# Shaping a Minibinder for Carbon Monoxide Dehydrogenase Subunit G

The target was subunit G of a bacterial carbon monoxide dehydrogenase, with this sequence: MQHASRSPMKLSGAYRFDVPRARLWQTLMDTSVVGSCIPGVSAFTPLGGDRYEIELSVRVGIVSGSYKGTLAITDAVEPESYRMTVEGSGARTEIRGSGSLALADDDEGTELSFEGDVQVTGVLARVGQRLMGTVAKSQIDRFFDCLRAKAAEG

The starting binder was a helical protein of 92 residues: EEISLKELRREIKSLMPETEDIEDKEDLVVILFFLAFLLPILKEIEKKTKDEDEKEQVKRIIAILKKIMPRLIKKIKEIKKEEEAAEAAESQ

The two are predicted to dock like this:
């Protein structure tokens, strides 16, 4: 049993931003800003139709690896919500995820909430969901901390 | 000096019992490379987390990675050197 499939990993969170929904929406739709908040991004390329190709490059010592994926945004209701899907592969592993994101007024700012699921198949599915969940949550927190700073610059 | 498949499995399982058994040597190396990539992320989690169970889990993983990292990096270098030699031979 070298390649395994697991039940989807559930991810969710809520984050407060000190800008109105319209401003945060603009930040979320700016691929250069979003890409700058994803560590290791080596390419973030529009494919048309709210679809994007993402490449990640990672390095350990003198050895490097890459991962490729696509992101699609659908069902957008500006400035309130959208859905997203992601598919990716690399290192004998495939990732498929989907979710939704919503913005709500919170005083003069915005509360962003998201929920989704990610299914990992292949080699990295064997790492264990508790560790993967811990890492994923940490990286999602950092991503939105980065976006918070970027949204405030406008 | 090659990393034993049995040794790698034993160390991973003993310190991260939630991880599924990994039988294929190449799959295990992929996992260890990924975990090594996560090393700085894991150190940040260890520093910031307030969940004691999470902190202990992450500490154990970091200890394993530090212990095996030199051997893992050495093996990855060997694979890369072999690929470069094969590429050069094809380019002649």
């Amino acid at each position: 049993m070298q390649h395994a499939s697991r039940s989807p990993m559930k991810l969710s969170g809520a984050y407060r931003f000190d800008v109105p929904r319209a401003r945060l929406w603009q930040t979320l739709m700016d691929t250069s800003v979003v890409g700058s908040c994803i560590p290791g991004v080596s390419a973030f390329t529009p494919l048309g139709g709210d679809r994007y190709e993402i490449e990640l490059s990672v390095r350990v010592g003198i050895v490097s690896g890459s991962y490729k994926g696509t992101l699609a945004i659908t069902d957008a209701v500006e400035p309130e919500s959208y859905r997203m899907t992601v598919e990716g592969s690399g290192a004998r592993t495939e990732i498929r995820g989907s979710g939704s994101l919503a913005l709500a007024d919170d005083d003069e700012g915005t509360e962003l909430s998201f929920e989704g699921d990610v299914q990992v198949t292949g080699v990295l599915a064997r790492v264990g969901q508790r560790l993967m969940g811990t890492v994923a949550k940490s990286q999602i927190d950092r991503f939105f901390d980065c976006l918070r700073a970027k949204a405030a610059e406008g | 000096e090659e990393i034993s498949l049995k040794e790698l499995r034993r160390e991973i399982k003993s310190l991260m019992p939630e991880t599924e058994d990994i039988e294929d040597k190449e799959d295990l190396v992929v996992i260890l490379f990924f975990l090594a990539f996560l090393l700085p992320i894991l150190k940040e989690i260890e520093k910031k987390t307030k969940d004691e169970d999470e902190k202990e889990q992450v500490k154990r993983i970091i200890a394993i990675l530090k212990k095996i990292m030199p051997r893992l990096i050495k093996k990855i270098k060997e694979i890369k050197k072999e690929e470069e030699a094969a590429e050069a031979a094809e380019s002649q």

The site on the target had two largely hydrophobic sides. Strand and loop residues V58, V60, V63 and Y67 formed one, and helical residues V123, L124, V127, L131, M132 and V135 formed the other. Target arginines R92, R126, R130 and R142 lay around them. The starting binder spanned both sides with its second helix, while its D24, E26 and D27 formed salt bridges with target R92.

All complexes were modeled, so the structures and binding outcomes are predictions, not measurements. Each variant was made from, and compared with, the parent sequence, meaning the best binder up to that point.

## 1. I22W and E26D

Together, I22W and E26D were computed to be strongly unfavorable, and the parent sequence was kept. Binder I22, in a loop, had only grazed target R126, while E26 in the second helix had paired with target R92. Tryptophan adds considerable bulk, and aspartate holds its charge on a shorter side chain than glutamate. The variant could not be placed reliably on the target, so the effect of either change remained unknown.

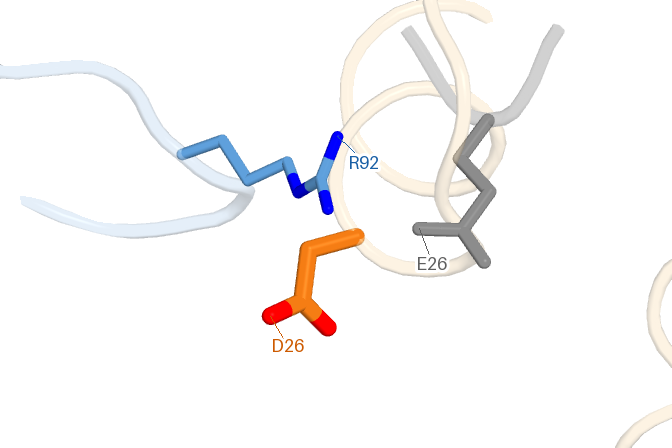
E26D near target R92, with the variant laid onto the earlier design's pose, the old side chain in gray, the new one in orange and the target residue in blue. In every panel, a dashed line is a polar contact in that particular model; a bond that most other predictions lack is treated as absent in the text.

## 2. D24V, F34L and E54I

The variant carrying D24V, F34L and E54I was also computed to be strongly unfavorable and was dropped. In the binder's second helix, F34 had lain against target L124 and M132, but leucine reached only L124. Binder V24 could not replace the salt bridge to target R92, and E26 lost its own. In the third helix, I54 gave up the glutamate's hydrogen bond to target T134. Thinner hydrophobic packing was a plausible cause, though the polar losses may have contributed.

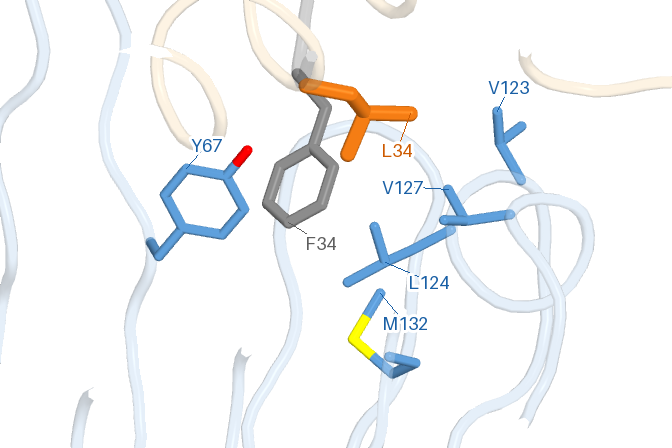
F34L among target Y67, V123, L124, V127 and M132.

## 3. I3M, E18L and F33I

The combination of I3M, E18L and F33I was computed to be favorable and became the parent sequence. The binder settled into a different position. Its M3, near the N-terminus, now rested against target R130, and L18 in the first helix against target R126; an arginine's hydrocarbon stem can partner such nonpolar groups. At binder position 33, phenylalanine had contacted target V60 and V63, whereas isoleucine met V58 and Y67.

The first helix made further contacts: binder E7 formed a salt bridge with target R130, E11 met target L131, and L15 met target V127. This broader engagement probably outweighed losses that included the bridge from binder E26 to target R92, but no single change could be credited.

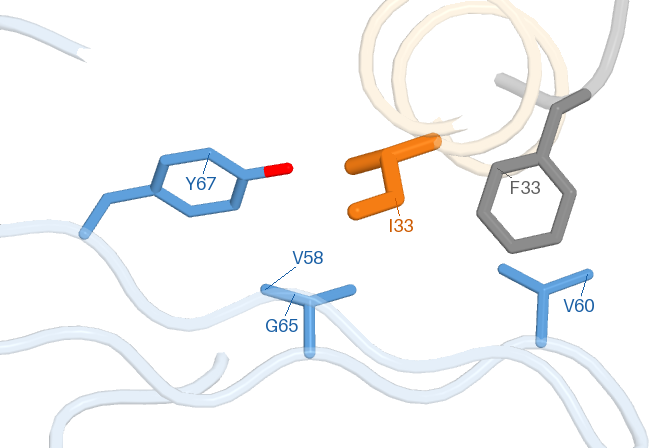
F33I beside target V58, V60, G65 and Y67, with the old binder laid onto the new pose.

## 4. M3L and R60E

M3L with R60E was computed to be neutral, leaving the parent sequence in place. Binder L3 gave up methionine's contact with target R130 and only brushed T134, while binder E7, L8 and E11 gained contacts nearby that may have compensated. Position 60, in the binder's third helix, stayed clear of the target with either charge.

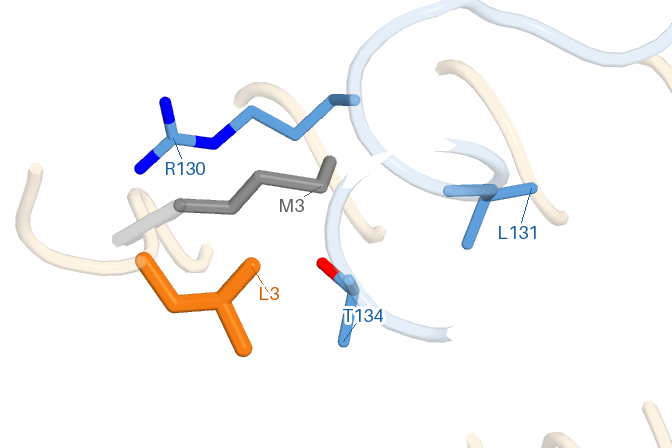
M3L near target R130, L131 and T134.

## 5. M3D, I31M and I33Y

Changing three residues, M3D, I31M and I33Y, was computed to be unfavorable, and none was retained. Binder D3 left the target, despite a charge complementary to R130. Binder position 31 exchanged target V123 for V127. Y33 spread across the target's strands and hydrogen-bonded to the backbone of V58 and G65. Those added contacts brought no net gain, perhaps because burying a hydroxyl group costs its interactions with water, or because the other changes offset them.

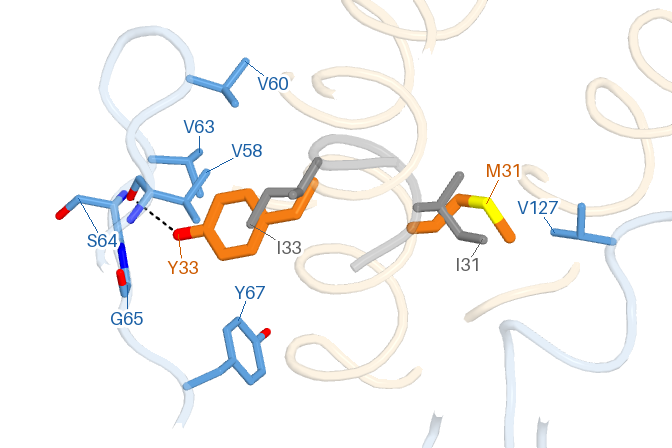
I33Y and I31M with target V58, V60, V63, S64, G65, Y67 and V127.

## 6. E26F, I41E and I73Q

A strongly unfavorable result was computed for E26F, I41E and I73Q, so the parent sequence stood. Binder I41, in the second helix, had rested on target V135 and S138. Glutamate gained a hydrogen bond to S138 and a salt bridge with target R142 but abandoned V135, and a charge so near the hydrophobic surface may have been costly. Binder F26 only skimmed target A91, which E26 had contacted. In the third helix, Q73 kept isoleucine's contact with target V63 and added a hydrogen bond to the V60 backbone, while binder L32 lost V63.

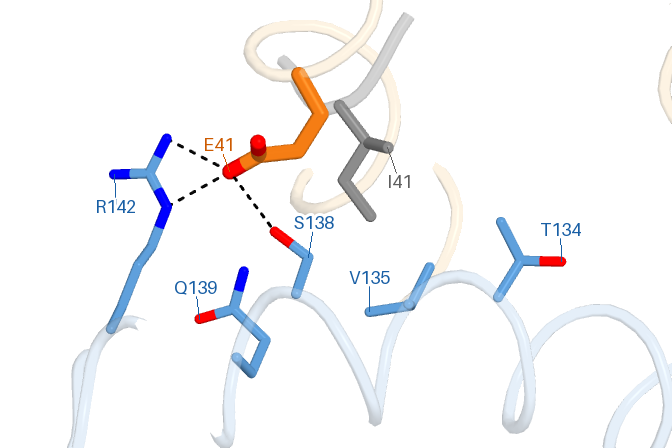
I41E beside target T134, V135, S138, Q139 and R142.

## 7. L18F and L32M

The pair L18F and L32M was computed to be unfavorable and was set aside. Binder F18 kept leucine's contact with target R126 and added Q2 and G128, but M32 no longer reached target V60 and V63. The binder moved, gaining contacts through M16, T19 and I22 while its M3, E7 and E11 lost their hold on target R130 and L131. The larger ring may have drawn the first helix out of a better arrangement.

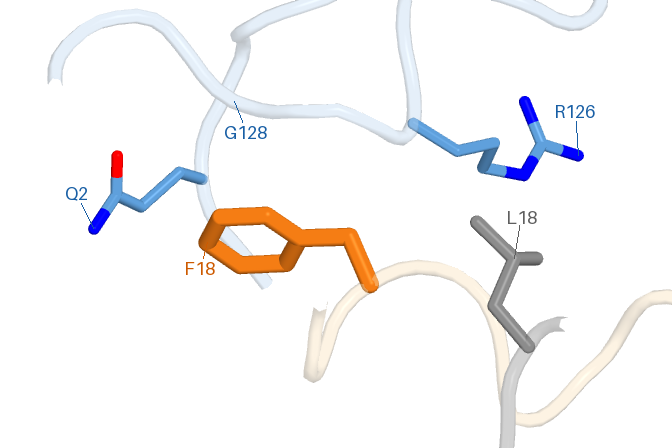
L18F with target Q2, R126 and G128, the old binder laid onto the new pose.

## 8. I41V and I73K

I41V and I73K were jointly computed to be favorable, and both entered the parent sequence. Binder V41 remained nonpolar and stayed against target S138, though it lost V135. K73 withdrew from target V63, and lysine suits a position open to solvent. Elsewhere, binder L18, E26 and V30 gained target V127, R92 and A91, respectively, while other contacts with target Y67 and V123 lapsed. These exchanges did not clearly explain the improvement.

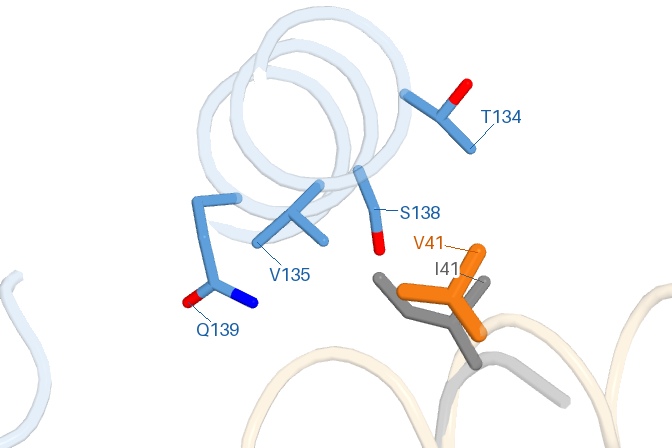
I41V near target T134, V135, S138 and Q139.

## 9. A36S and L65A

No appreciable difference was computed for A36S with L65A, and the parent sequence was unchanged. Serine at binder position 36 lay against target V60 as alanine had, suggesting room for a small polar group in this part of the second helix. Position 65, in the binder's third helix, made no lasting contact in either form.

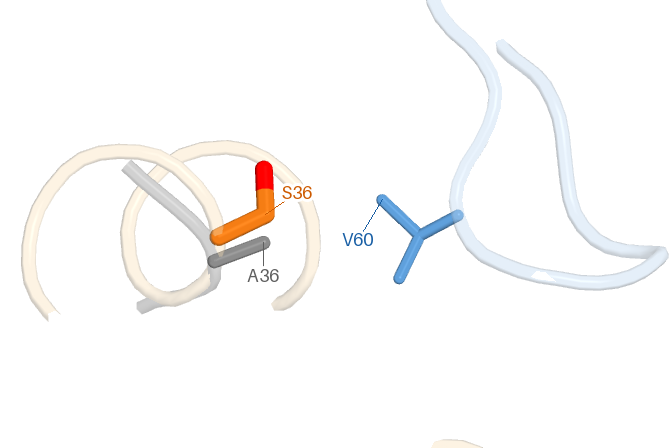
A36S next to target V60.

## 10. P40G, E44D and P70A

The set P40G, E44D and P70A was computed to be favorable and was carried forward. Binder E44 had not engaged the target, but the shorter D44 formed a salt bridge with target R142. Binder D21 also gained a bridge to target R126, although a few contacts lapsed elsewhere. Like the prolines they replaced, G40 only grazed target R142 and A70 stayed away from the interface. Proline disrupts helical hydrogen bonding, so relief of strain in the second and third helices may have mattered as much as the new ion pairs.

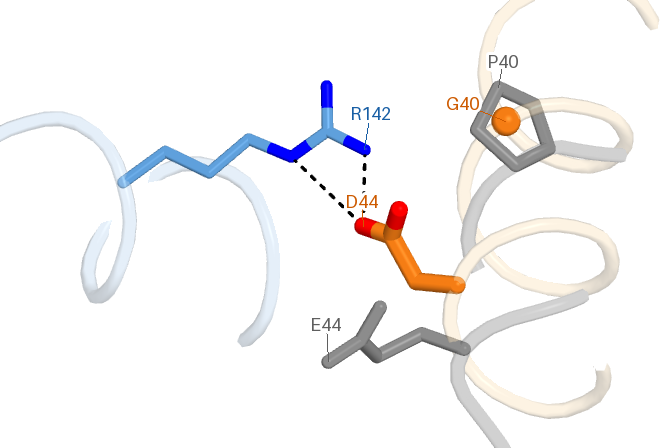
E44D and P40G near target R142.

## 11. E11F and I33Y

With E11F and I33Y, the variant was computed to be unfavorable and was discarded. Binder F11 touched target R130 and L131, just as glutamate had. Y33 again covered more of the target's strands than isoleucine, this time hydrogen-bonding to the backbone of S64 and G65. Its presence in two poorer variants suggested that a compact aliphatic side chain suited this surface better, though tyrosine was never tested alone.

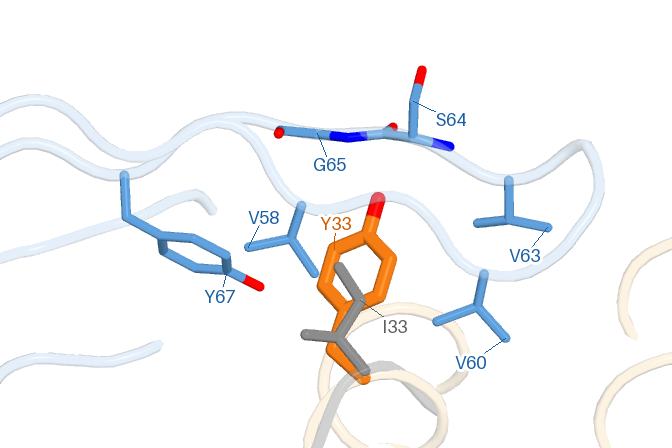
I33Y against target V58, V60, V63, S64, G65 and Y67.

## 12. F34A, F37I and L38F

F34A, F37I and L38F, all in the second helix, were computed to be strongly unfavorable as a group and were not kept. Binder F34 had been nestled among target L124, V127, L131, M132 and V135, a patch that alanine could scarcely reach. Binder I37 loosened the contact with target Q139. F38 retained target L131 and V135 and added T134, but apparently could not make up for the missing ring. Emptying the hydrophobic center was the likeliest cause.

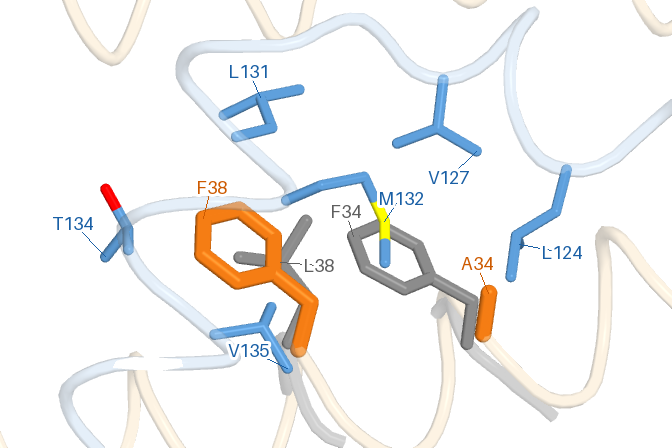
F34A and L38F among target L124, V127, L131, M132, T134 and V135.

## 13. L15E, V30L and F34Y

Introducing L15E, V30L and F34Y was computed to be strongly unfavorable, and the parent sequence remained. Binder Y34 lost target L124 and L131, as might be expected if its hydroxyl fitted poorly among nonpolar neighbors. Binder E15 hydrogen-bonded to the backbone of target G128, but lost leucine's contact with target V127 and put a charge beside L131. Binder L30 kept valine's partners and added target T93. The added polarity at positions 15 and 34 was therefore the more probable source of harm.

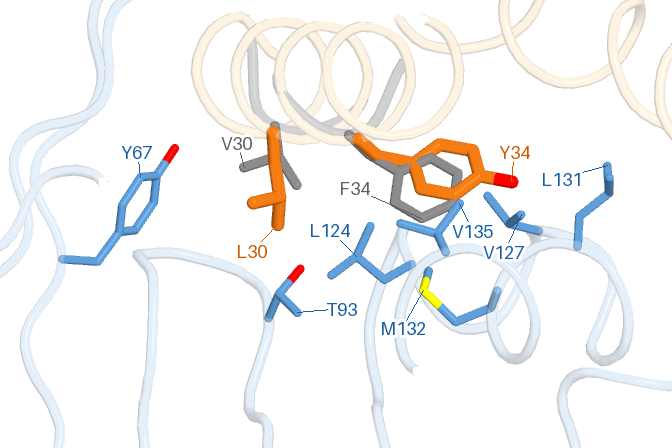
F34Y and V30L with target Y67, T93, L124, V127, L131, M132 and V135.

## 14. L38V and Q57L

The computed effect of L38V and Q57L was negligible, and neither was adopted. Binder V38 still reached target L131 and V135, and neighboring F37 gained V135, so a smaller hydrophobic residue seemed sufficient. Binder position 57, in the third helix, remained outside the interface.

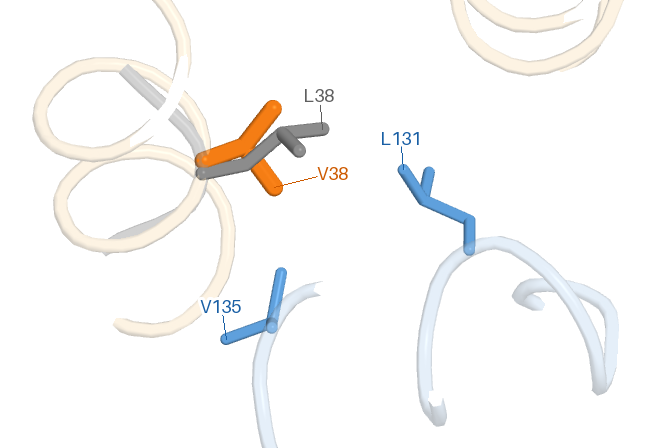
L38V against target L131 and V135.

## 15. E1S and V30A

E1S with V30A was computed to be neither favorable nor unfavorable, so the parent sequence was retained. The binder's first residue stayed free of the target. Binder V30 had contacted target Y67, V123 and L124, whereas alanine met only A91. The tolerance of this loss suggested that position 30 contributed less than its contacts implied.

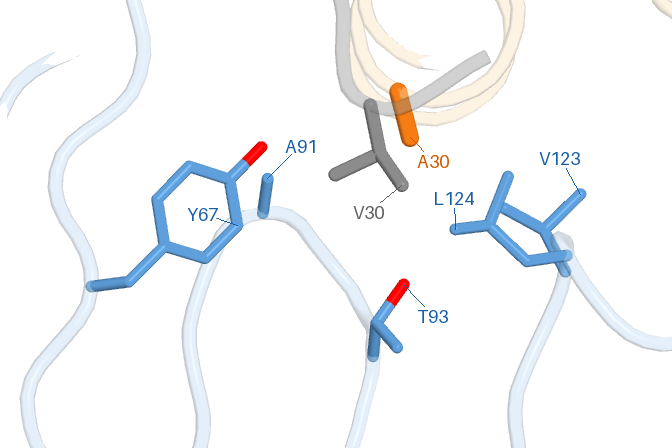
V30A near target Y67, A91, T93, V123 and L124.

## 16. M3I, D24Q and L32N

The variant with M3I, D24Q and L32N was computed to be on a par with the parent sequence and did not replace it. Binder I3 kept target R130 and traded L131 for T134. Q24 stayed against target R92 without a salt bridge, perhaps tolerably because binder D27 still supplied one. Binder N32 retained target V63 but lost V60. All three positions appeared to allow some latitude.

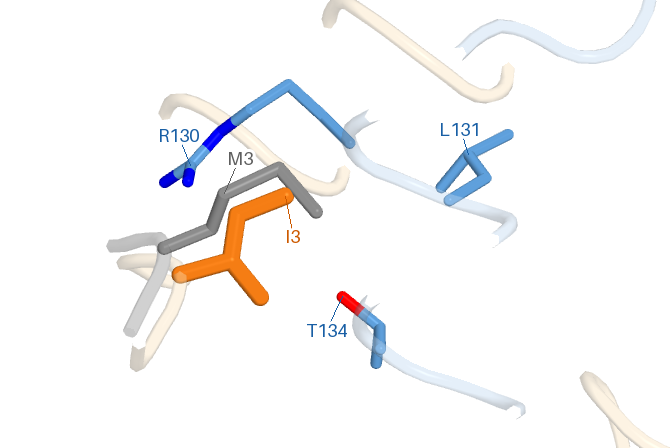
M3I beside target R130, L131 and T134.

## 17. E11K, I12V and D21Y

For E11K, I12V and D21Y, all in the first helix, the computed result was again neutral, and the parent sequence stayed. Binder K11 lay against target R130 and L131 despite the reversed charge, which suggested that its hydrocarbon stem made the useful contact. Binder V12 eased away from target L131, and Y21 gave up the salt bridge with target R126. That ion pair seemed dispensable.

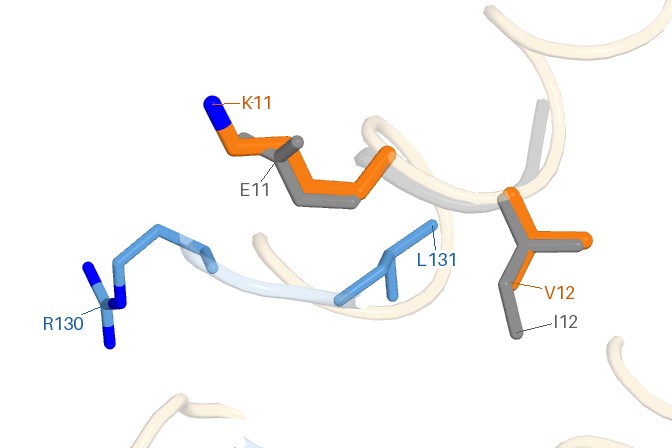
E11K and I12V near target R130 and L131.

## 18. L8F and I33K

L8F combined with I33K was computed to be unfavorable and was not adopted. In the first helix, binder F8 lay against target L131 and T134, where leucine had only brushed L131. Binder K33, however, left target V58 and Y67 for V63 and S64, hydrogen-bonding to the S64 backbone, and binder D21 lost its bridge to target R126. As with tyrosine, a backbone hydrogen bond seemed a poor exchange for isoleucine's nonpolar fit.

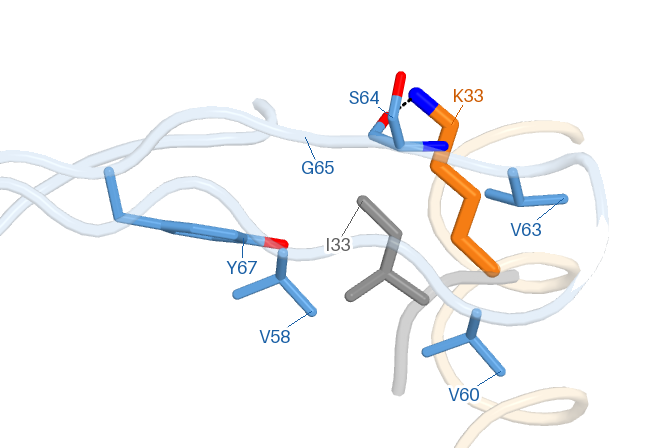
I33K with target V58, V60, V63, S64, G65 and Y67.

## What the Target Asks of a Binder

The best design was variant 10, which carried I3M, E18L, F33I, P40G, I41V, E44D, P70A and I73K. It was computed to be far more favorable than the starting binder, and its interface was modeled with confidence.

Its sequence was: EEMSLKELRREIKSLMPLTEDIEDKEDLVVILIFLAFLLGVLKDIEKKTKDEDEKEQVKRIIAILKKIMARLKKKIKEIKKEEEAAEAAESQ

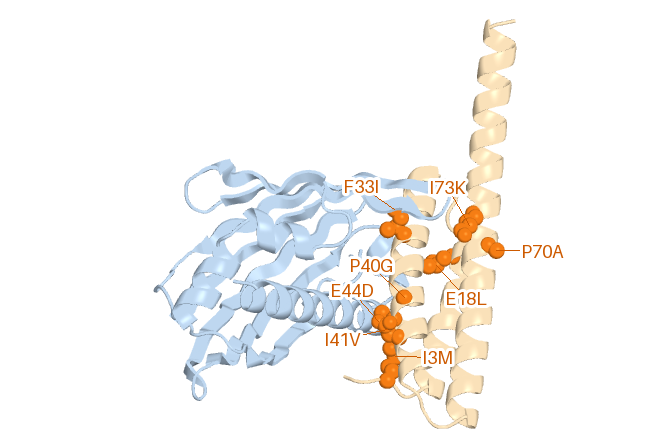
The whole final complex, with the target in pale blue, the binder in pale orange and the side chains that differ from the start as orange spheres.

The predictions favored a hydrophobic second helix centered on binder F34, set among target L124, V127, L131, M132 and V135. Every variant that replaced this phenylalanine fared much worse, although each carried other changes. Around it, they favored isoleucine at binder position 33 against target V58 and Y67, leucine or valine at 38, and a small nonpolar residue at 41. The first helix extended the interface with L15 on target V127 and L131 and with L18 on target R126, while methionine, leucine or isoleucine served at position 3.

At the rim, the preferred design paired binder E7, D21, D24, D27 and D44 with the target's arginines, though the bridges from positions 21 and 24 could be spared. It also lacked the prolines at 40 and 70 and kept E26, whose replacements appeared only in much poorer variants. Because changes came in groups, each preference remained an inference. Overall, the predictions argued against shrinking F34 or adding a hydroxyl to it, against tyrosine or lysine at 33, and against glutamate at 15 or 41, even where these offered new hydrogen bonds.